# Editing a minibinder against a Planctomycetota acylphosphatase

The target was an acylphosphatase from Planctomycetota.

Target sequence: MIVSKRVVYSGRVQGVGFRYATQELADGFAVAGYVRNLPNGQVEVVAQGAPEEVEAFLAAIARRMTGYIGETSVHDVPAEDFKGFRIRH

Starting minibinder, 91 residues: MKEEIKKEIKKVIKKIEKLIKGLKDERVREQVKDRLEDVEIMVDRPGNVDKDQVKSSLEQMKEFKKKASKENKEAGDLLDELKDLLKKFFR

Co-folded model of the target and the binder:
Amino acid sequence: MIVSKRVVYSGRVQGVGFRYATQELADGFAVAGYVRNLPNGQVEVVAQGAPEEVEAFLAAIARRMTGYIGETSVHDVPAEDFKGFRIRH
Amino acid sequence: MKEEIKKEIKKVIKKIEKLIKGLKDERVREQVKDRLEDVEIMVDRPGNVDKDQVKSSLEQMKEFKKKASKENKEAGDLLDELKDLLKKFFR
Repeated sequence: MIVSKRVVYSGRVQGVGFRYATQELADGFAVAGYVRNLPNGQVEVVAQGAPEEVEAFLAAIARRMTGYIGETSVHDVPAEDFKGFRIRH
Repeated sequence: MKEEIKKEIKKVIKKIEKLIKGLKDERVREQVKDRLEDVEIMVDRPGNVDKDQVKSSLEQMKEFKKKASKENKEAGDLLDELKDLLKKFFR
């Protein structure tokens, strides 16, 4: 079973190495997808994989970025054909 | 004084952006571009930047210098120059 989740982070999340940290964390989980900066100052993560892997990955992001994240929005989205976990510009 | 350093930072960023397009290692290319964007955000709004953020950015540039230099020594040298300029900007 594969889930795909779109997560939007608000707070002091741009300019702080969020995208790099997220991609490095993804190496420890069986997830695919991407992270990118949004024009409005938020950060978007799309993470796809087994439910347990996606949940653990998102929890790791929240722990790593403690103090930077103000709010988090999570939605289910359709699965896509991702190759690995990428930084999008 | 800071506006001169900021202008030089942006000049160096543009040079690095051109050079990294030729890197074969896609992950290194992505990571360097990401770092350049973060640096630009930092210098455009320096009042929002704390000391830990600067320290982390400087350490990451040392790592990216090593990675980029494997394929393009000039790109690595420019990343080192950018690191020094960023340090000077936030001193």

Nothing was measured in the lab: every structure and every outcome below is a computed prediction.

## 1. F64W

F64W made predicted binding suffer badly relative to the starting design, which remained the template, the best design so far. Binder Phe64, in helix 3, rested against target Tyr20, and tryptophan did too, but binder Glu30 lost its packing against target Arg86. The larger ring may have shifted how the binder sat.

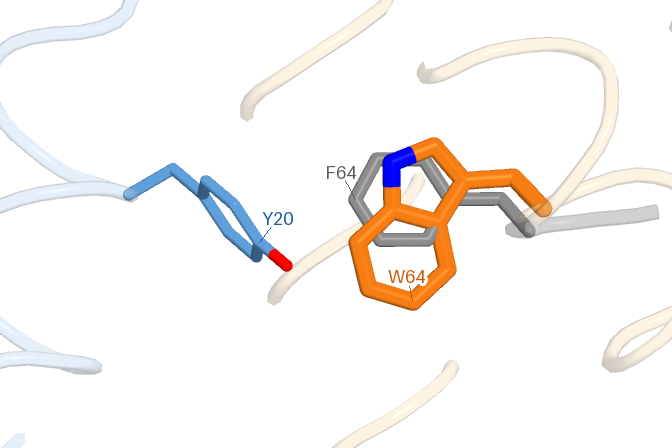
F64W beside target Tyr20, with the old side chain gray, the new one orange and target residues blue. Throughout, dashed lines are the polar contacts of just the one model drawn; the discussion ignores those that don't recur across predictions.

## 2. D34Y

With D34Y in place, predicted binding was much weaker than for the template. Binder Asp34, in helix 2, had touched target Ile87 and Arg19, making a salt bridge and a backbone hydrogen bond to the arginine. The tyrosine variant could not be placed reliably, plausibly because the ring was too large for this spot.

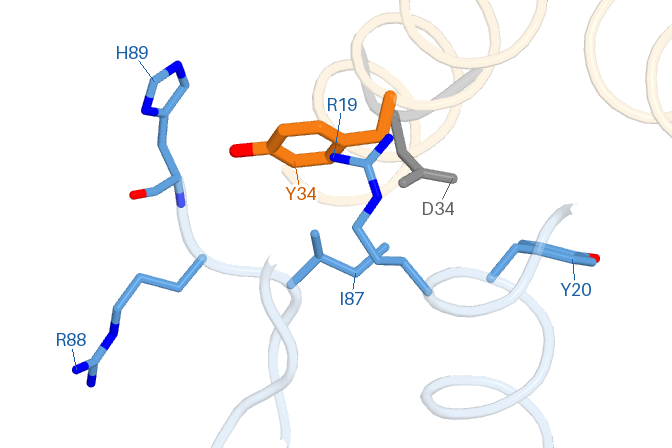
D34Y with target Arg19, Tyr20, Ile87, Arg88 and His89.

## 3. E30D

For E30D, the result was a predicted gain in binding, and this variant became the template. Binder Glu30, in helix 2, had a salt bridge to target Arg86 and a backbone hydrogen bond to target His89. Aspartate kept both, while giving up the packing against Arg86 and a hydrogen bond to target Gln23. The shorter acid may have held the salt bridge with less strain, though the contacts alone did not explain the gain.

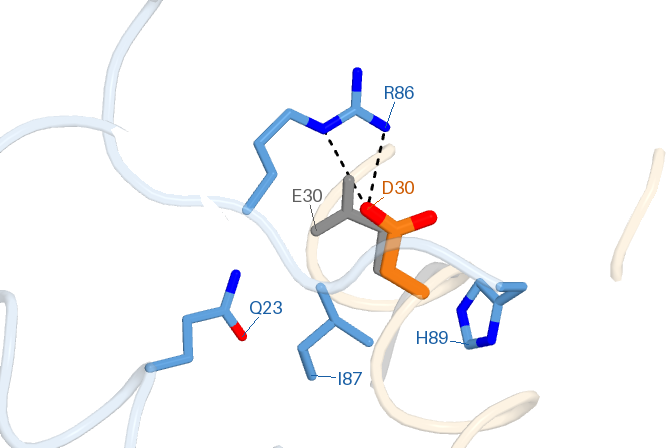
E30D with target Gln23, Arg86, Ile87 and His89.

## 4. D34Y

Once D34Y was introduced again, now alongside Asp30, the binder was predicted to bind far more loosely than the template. No dependable complex emerged to replace binder Asp34's contacts with target Arg19 and Ile87. Shortening the side chain a helical turn away had apparently made no room for tyrosine.

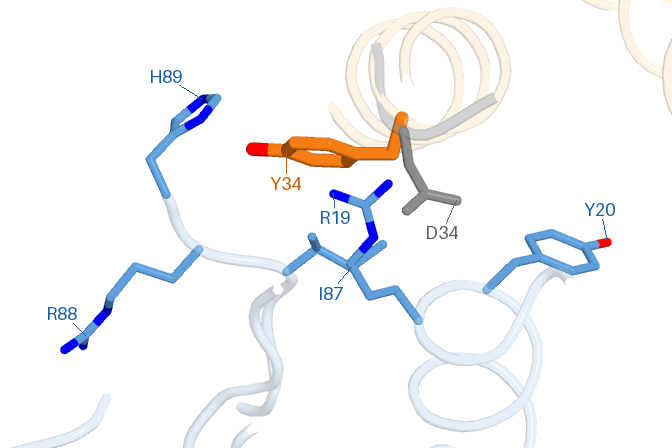
D34Y among target Arg19, Tyr20, Ile87, Arg88 and His89.

## 5. K33R

With K33R, predicted binding suffered. Binder Lys33, in helix 2, lay against target His89, and arginine kept that contact without adding another. Meanwhile, binder Gln31 lost its hydrogen bond to target Glu24. The charge was unchanged, so the broader guanidinium group may have disturbed the fit along the helix.

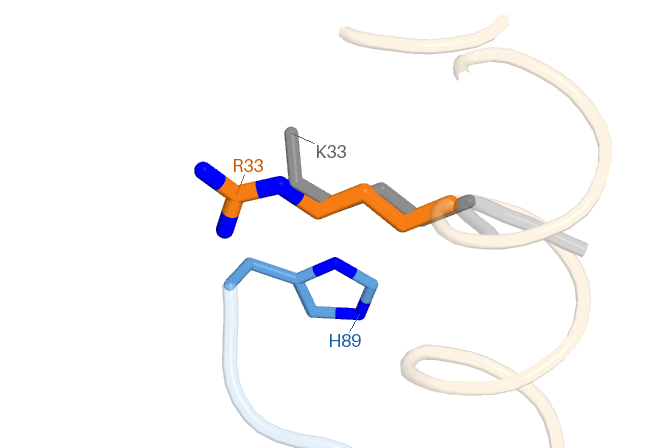
K33R next to target His89.

## 6. D34A

With D34A in place, predicted binding was much stronger, and this variant became the template. Alanine kept the binder's backbone hydrogen bond to target Arg19 and its contact with target Ile87. It gave up Asp34's salt bridge and packing with Arg19, and binder Glu37 lost a hydrogen bond to target His89.

Taken with the tyrosine results, this suggested a tight site best filled by something small. Alanine also favors helices and avoids the cost of stripping water from a carboxylate beside an isoleucine. Binder Glu37 and Asp38 were still there to pair with Arg19.

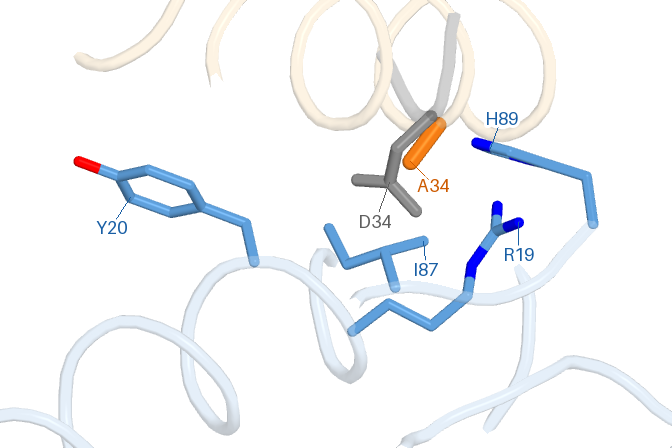
D34A with target Arg19, Tyr20, Ile87 and His89.

## 7. E26W

The E26W variant showed a large loss in predicted binding relative to the template. Binder Glu26, in helix 2, had formed a salt bridge with target Arg86. With tryptophan, the model found no convincing way to dock the binder. The indole's bulk may have been the obstacle, although this edit changed size and charge together.

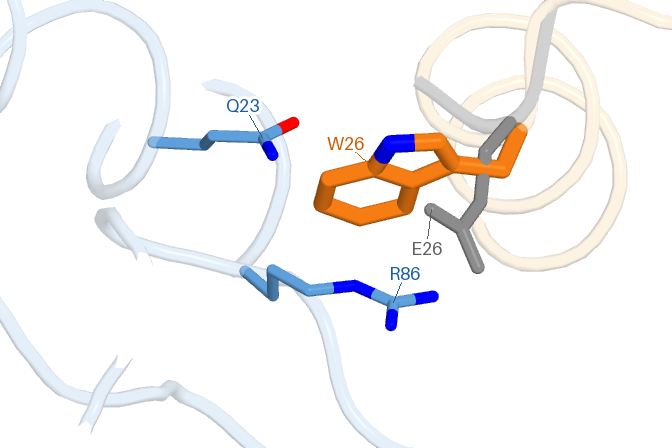
E26W overlaid on the template's pose, with target Gln23 and Arg86.

## 8. Q53N

Once Q53N was made, the binder was predicted to bind about as before, and the template kept Gln53. This helix 3 residue hydrogen-bonded to target Arg12 and the backbone of target Gly15, and touched target Val16. The shorter asparagine lost only the Arg12 bond, suggesting that this bond was dispensable while a neutral amide still met the loop.

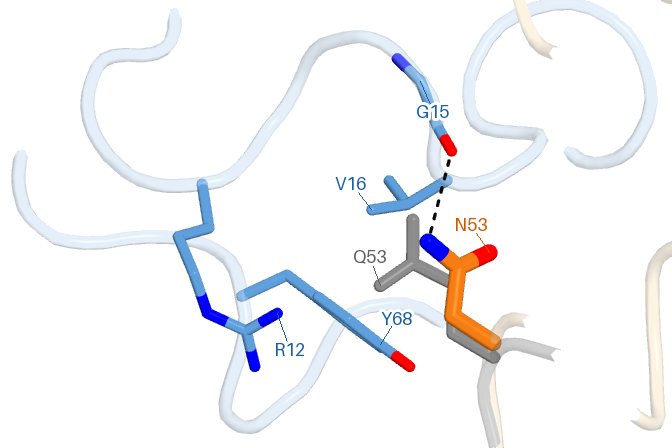
Q53N with target Arg12, Gly15, Val16 and Tyr68.

## 9. Q31M

Under Q31M, predicted binding suffered heavily. Binder Gln31, in helix 2, leaned on target Tyr20 and hydrogen-bonded to target Gln23 and Glu24. Methionine touched Tyr20 and Gln23 but made neither hydrogen bond. Binder Arg27 also lost its salt bridge to Glu24, and new packing between binder Asp30 and target His89 did not compensate. This patch seemed to need a polar partner as well as a filled space.

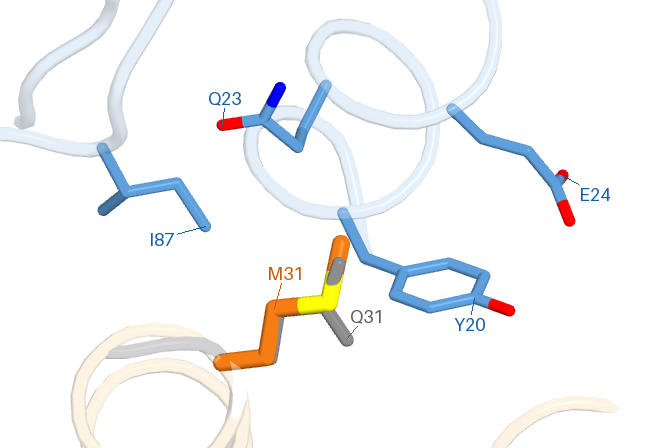
Q31M with target Tyr20, Gln23, Glu24 and Ile87.

## 10. D30T

With D30T in place, predicted binding was far weaker than for the template. Binder Asp30 had supplied a salt bridge to target Arg86 and a backbone hydrogen bond to target His89, and the threonine variant's placement was uncertain. Both acids had been accommodated here, so losing the charge was a likely cause, perhaps compounded by threonine's branched shape, which suits helices poorly.

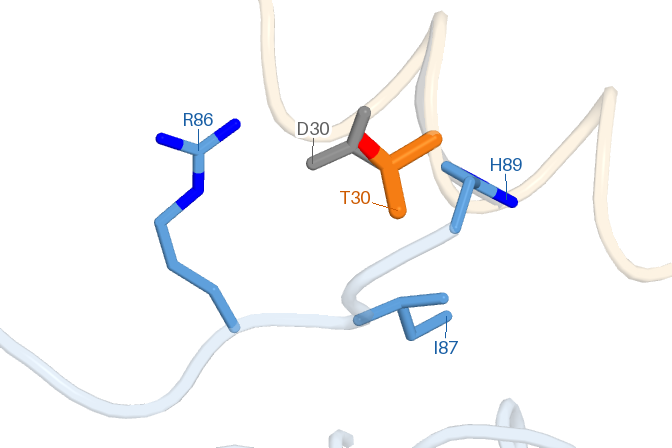
D30T overlaid on the template's pose, with target Arg86, Ile87 and His89.

## 11. R27Y

For R27Y, the outcome was a steep drop in predicted binding. Binder Arg27, in helix 2, lay along target Gln23 and formed salt bridges with target Glu24 and Asp27. The tyrosine variant yielded no trustworthy complex. A neutral ring presumably could not stand in for a long cation facing an acidic patch.

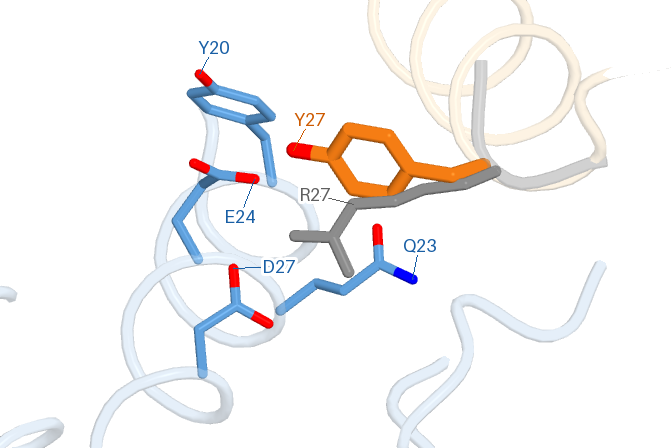
R27Y overlaid on the template's pose, with target Tyr20, Gln23, Glu24 and Asp27.

## 12. Q53D

Once Q53D was made, the binder was predicted to hold the target far more loosely. Binder Gln53 had engaged target Arg12, Gly15 and Val16, whereas the aspartate variant could not be positioned with confidence. Asparagine, nearly the same size, had been tolerated, which pointed to chemistry over length. Despite the nearby arginine, a carboxylate may be costly to bury here, and it cannot donate a hydrogen bond to a backbone carbonyl.

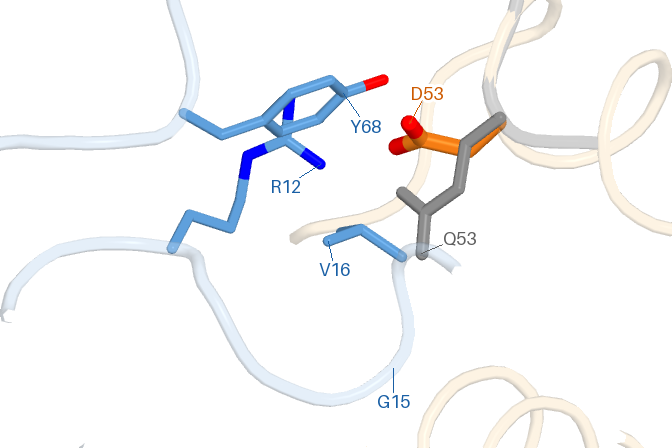
Q53D overlaid on the template's pose, with target Arg12, Gly15, Val16 and Tyr68.

## 13. D50W

With D50W, predicted binding suffered. Binder Asp50, in the loop before helix 3, had formed a salt bridge with target Arg12. Tryptophan lay against that arginine instead. Aromatic rings can pair well with guanidinium groups, but here the exchange appeared to be worth less than the charge pair.

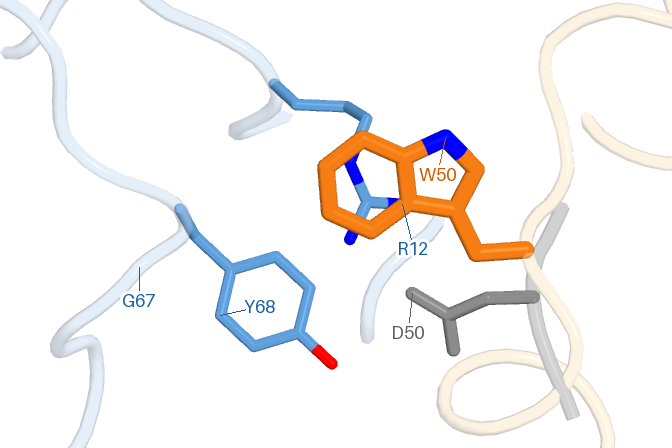
D50W with target Arg12, Gly67 and Tyr68.

## 14. R27E

With R27E in place, predicted binding was much weaker than for the template, and the model did not settle on a credible complex. Binder Arg27's salt bridges had been to target Glu24 and Asp27, so glutamate would put a negative charge opposite those acids. Repulsion probably added to the loss of the bridges.

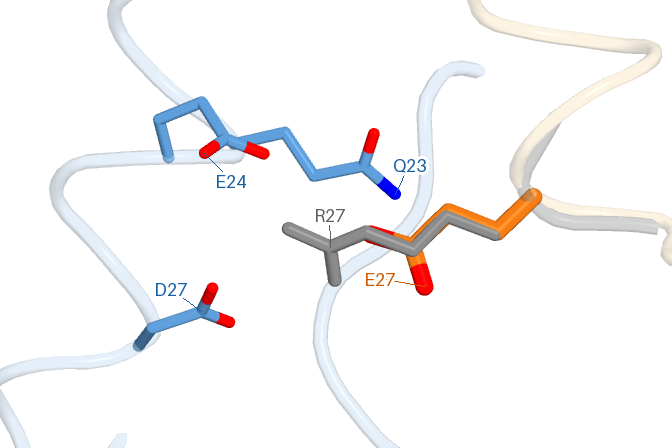
R27E overlaid on the template's pose, with target Gln23, Glu24 and Asp27.

## 15. E37R

The E37R variant gave a large predicted loss of binding. Binder Glu37, in helix 2, had been salt-bridged to target Arg19, and no reliable arrangement was found with arginine in its place. The edit removed one of Arg19's acidic partners and would bring like charges together, either of which could have unsettled the interface.

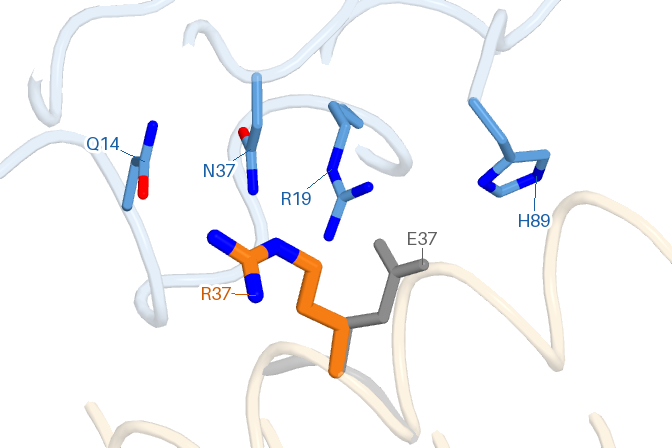
E37R overlaid on the template's pose, with target Gln14, Arg19, Asn37 and His89.

## 16. E26V

Once E26V was made, the binder was predicted to bind much as before, and the template kept Glu26. Valine only grazed target Arg86, so the salt bridge from this position appeared expendable, perhaps because binder Asp30 also paired with that arginine. That made bulk the likelier explanation for the earlier tryptophan result.

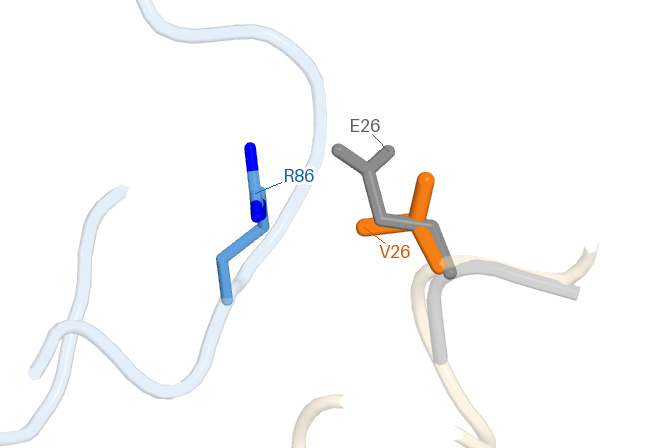
E26V next to target Arg86.

## 17. Q60R

With Q60R, predicted binding improved, and this variant became the template. Binder Gln60, in helix 3, had rested on target Tyr20, as did the arginine, and binder Glu63 gained a hydrogen bond to the same tyrosine. Arginine may have interacted favorably with the ring, or helped orient Glu63, about a helical turn away.

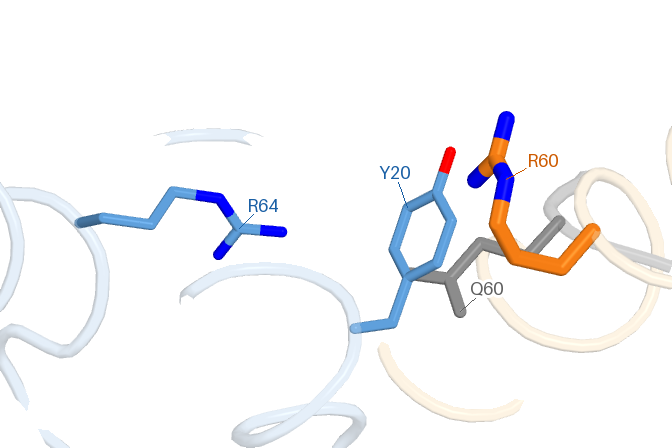
Q60R with target Tyr20 and Arg64.

## 18. R27K

With R27K in place, predicted binding was weaker than for the template. Like binder Arg27, lysine touched target Gln23 and formed salt bridges with target Glu24 and Asp27, so the contacts did not account for the difference. Keeping the charge cost less than tyrosine or glutamate had, but arginine's broad guanidinium may span the acids better than a single ammonium group.

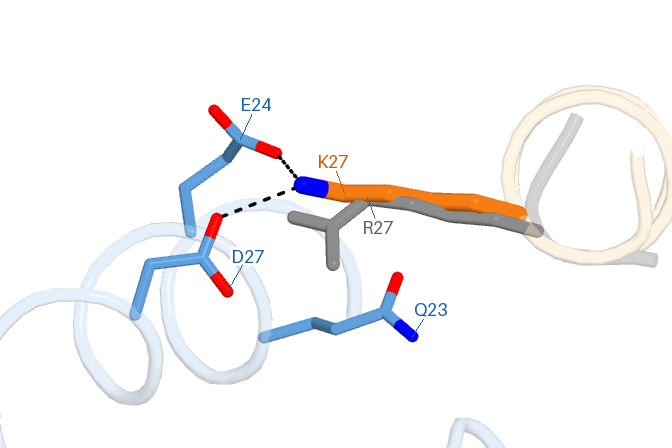
R27K with target Gln23, Glu24 and Asp27.

## 19. E37G

For E37G, the result was a severe loss in predicted binding, with no well-defined placement on the target. Glycine removed binder Glu37's salt bridge to target Arg19 and may also have loosened helix 2. It introduced no opposing charge, so together with E37R it suggested that the acid itself mattered.

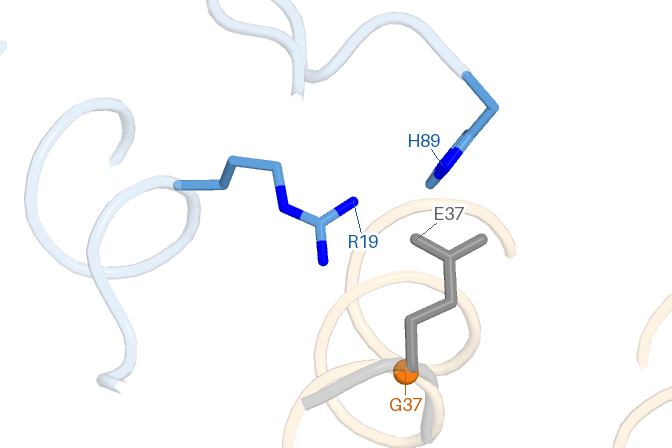
E37G overlaid on the template's pose, with target Arg19 and His89.

## The final design

The best design carried E30D+D34A+Q60R. It was predicted to bind far better than the starting design, with a confidently modelled interface.

Final sequence: MKEEIKKEIKKVIKKIEKLIKGLKDERVRDQVKARLEDVEIMVDRPGNVDKDQVKSSLERMKEFKKKASKENKEAGDLLDELKDLLKKFFR

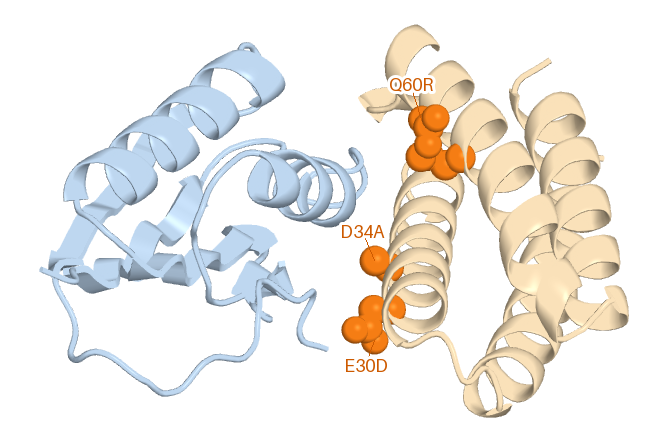
The final complex, with the target pale blue, the binder pale orange and the side chains that differ from the start as orange spheres.

## What this target wants

The predictions favored a binder whose helix 2 matched the target's charges. At binder position 27, they preferred arginine against target Glu24 and Asp27, with lysine second. Position 30 needed an acid for target Arg86, preferably aspartate, and position 37 favored glutamate for target Arg19. Between them, Gln31 supplied hydrogen bonds to target Gln23 and Glu24, lysine suited position 33 better than arginine, and position 34 did best with a small alanine against target Ile87. Position 26 could do without its charge.

Beyond helix 2, the predictions favored binder Asp50 opposite target Arg12, a neutral amide at position 53 against target Gly15 and Val16, and binder Arg60 and Phe64 around target Tyr20. Binder Asp38 and Ile41 also contacted the target loop around Gly15, but neither was varied, so their importance remained untested.

The predictions argued against larger aromatic side chains at binder positions 26, 27, 34, 50 and 64, against removing or reversing the charges at 27, 30 and 37, and against methionine at 31 or an acid at 53. More contacts were not necessarily better: both edits retained in helix 2 shortened a side chain and gave up interactions, yet improved predicted binding.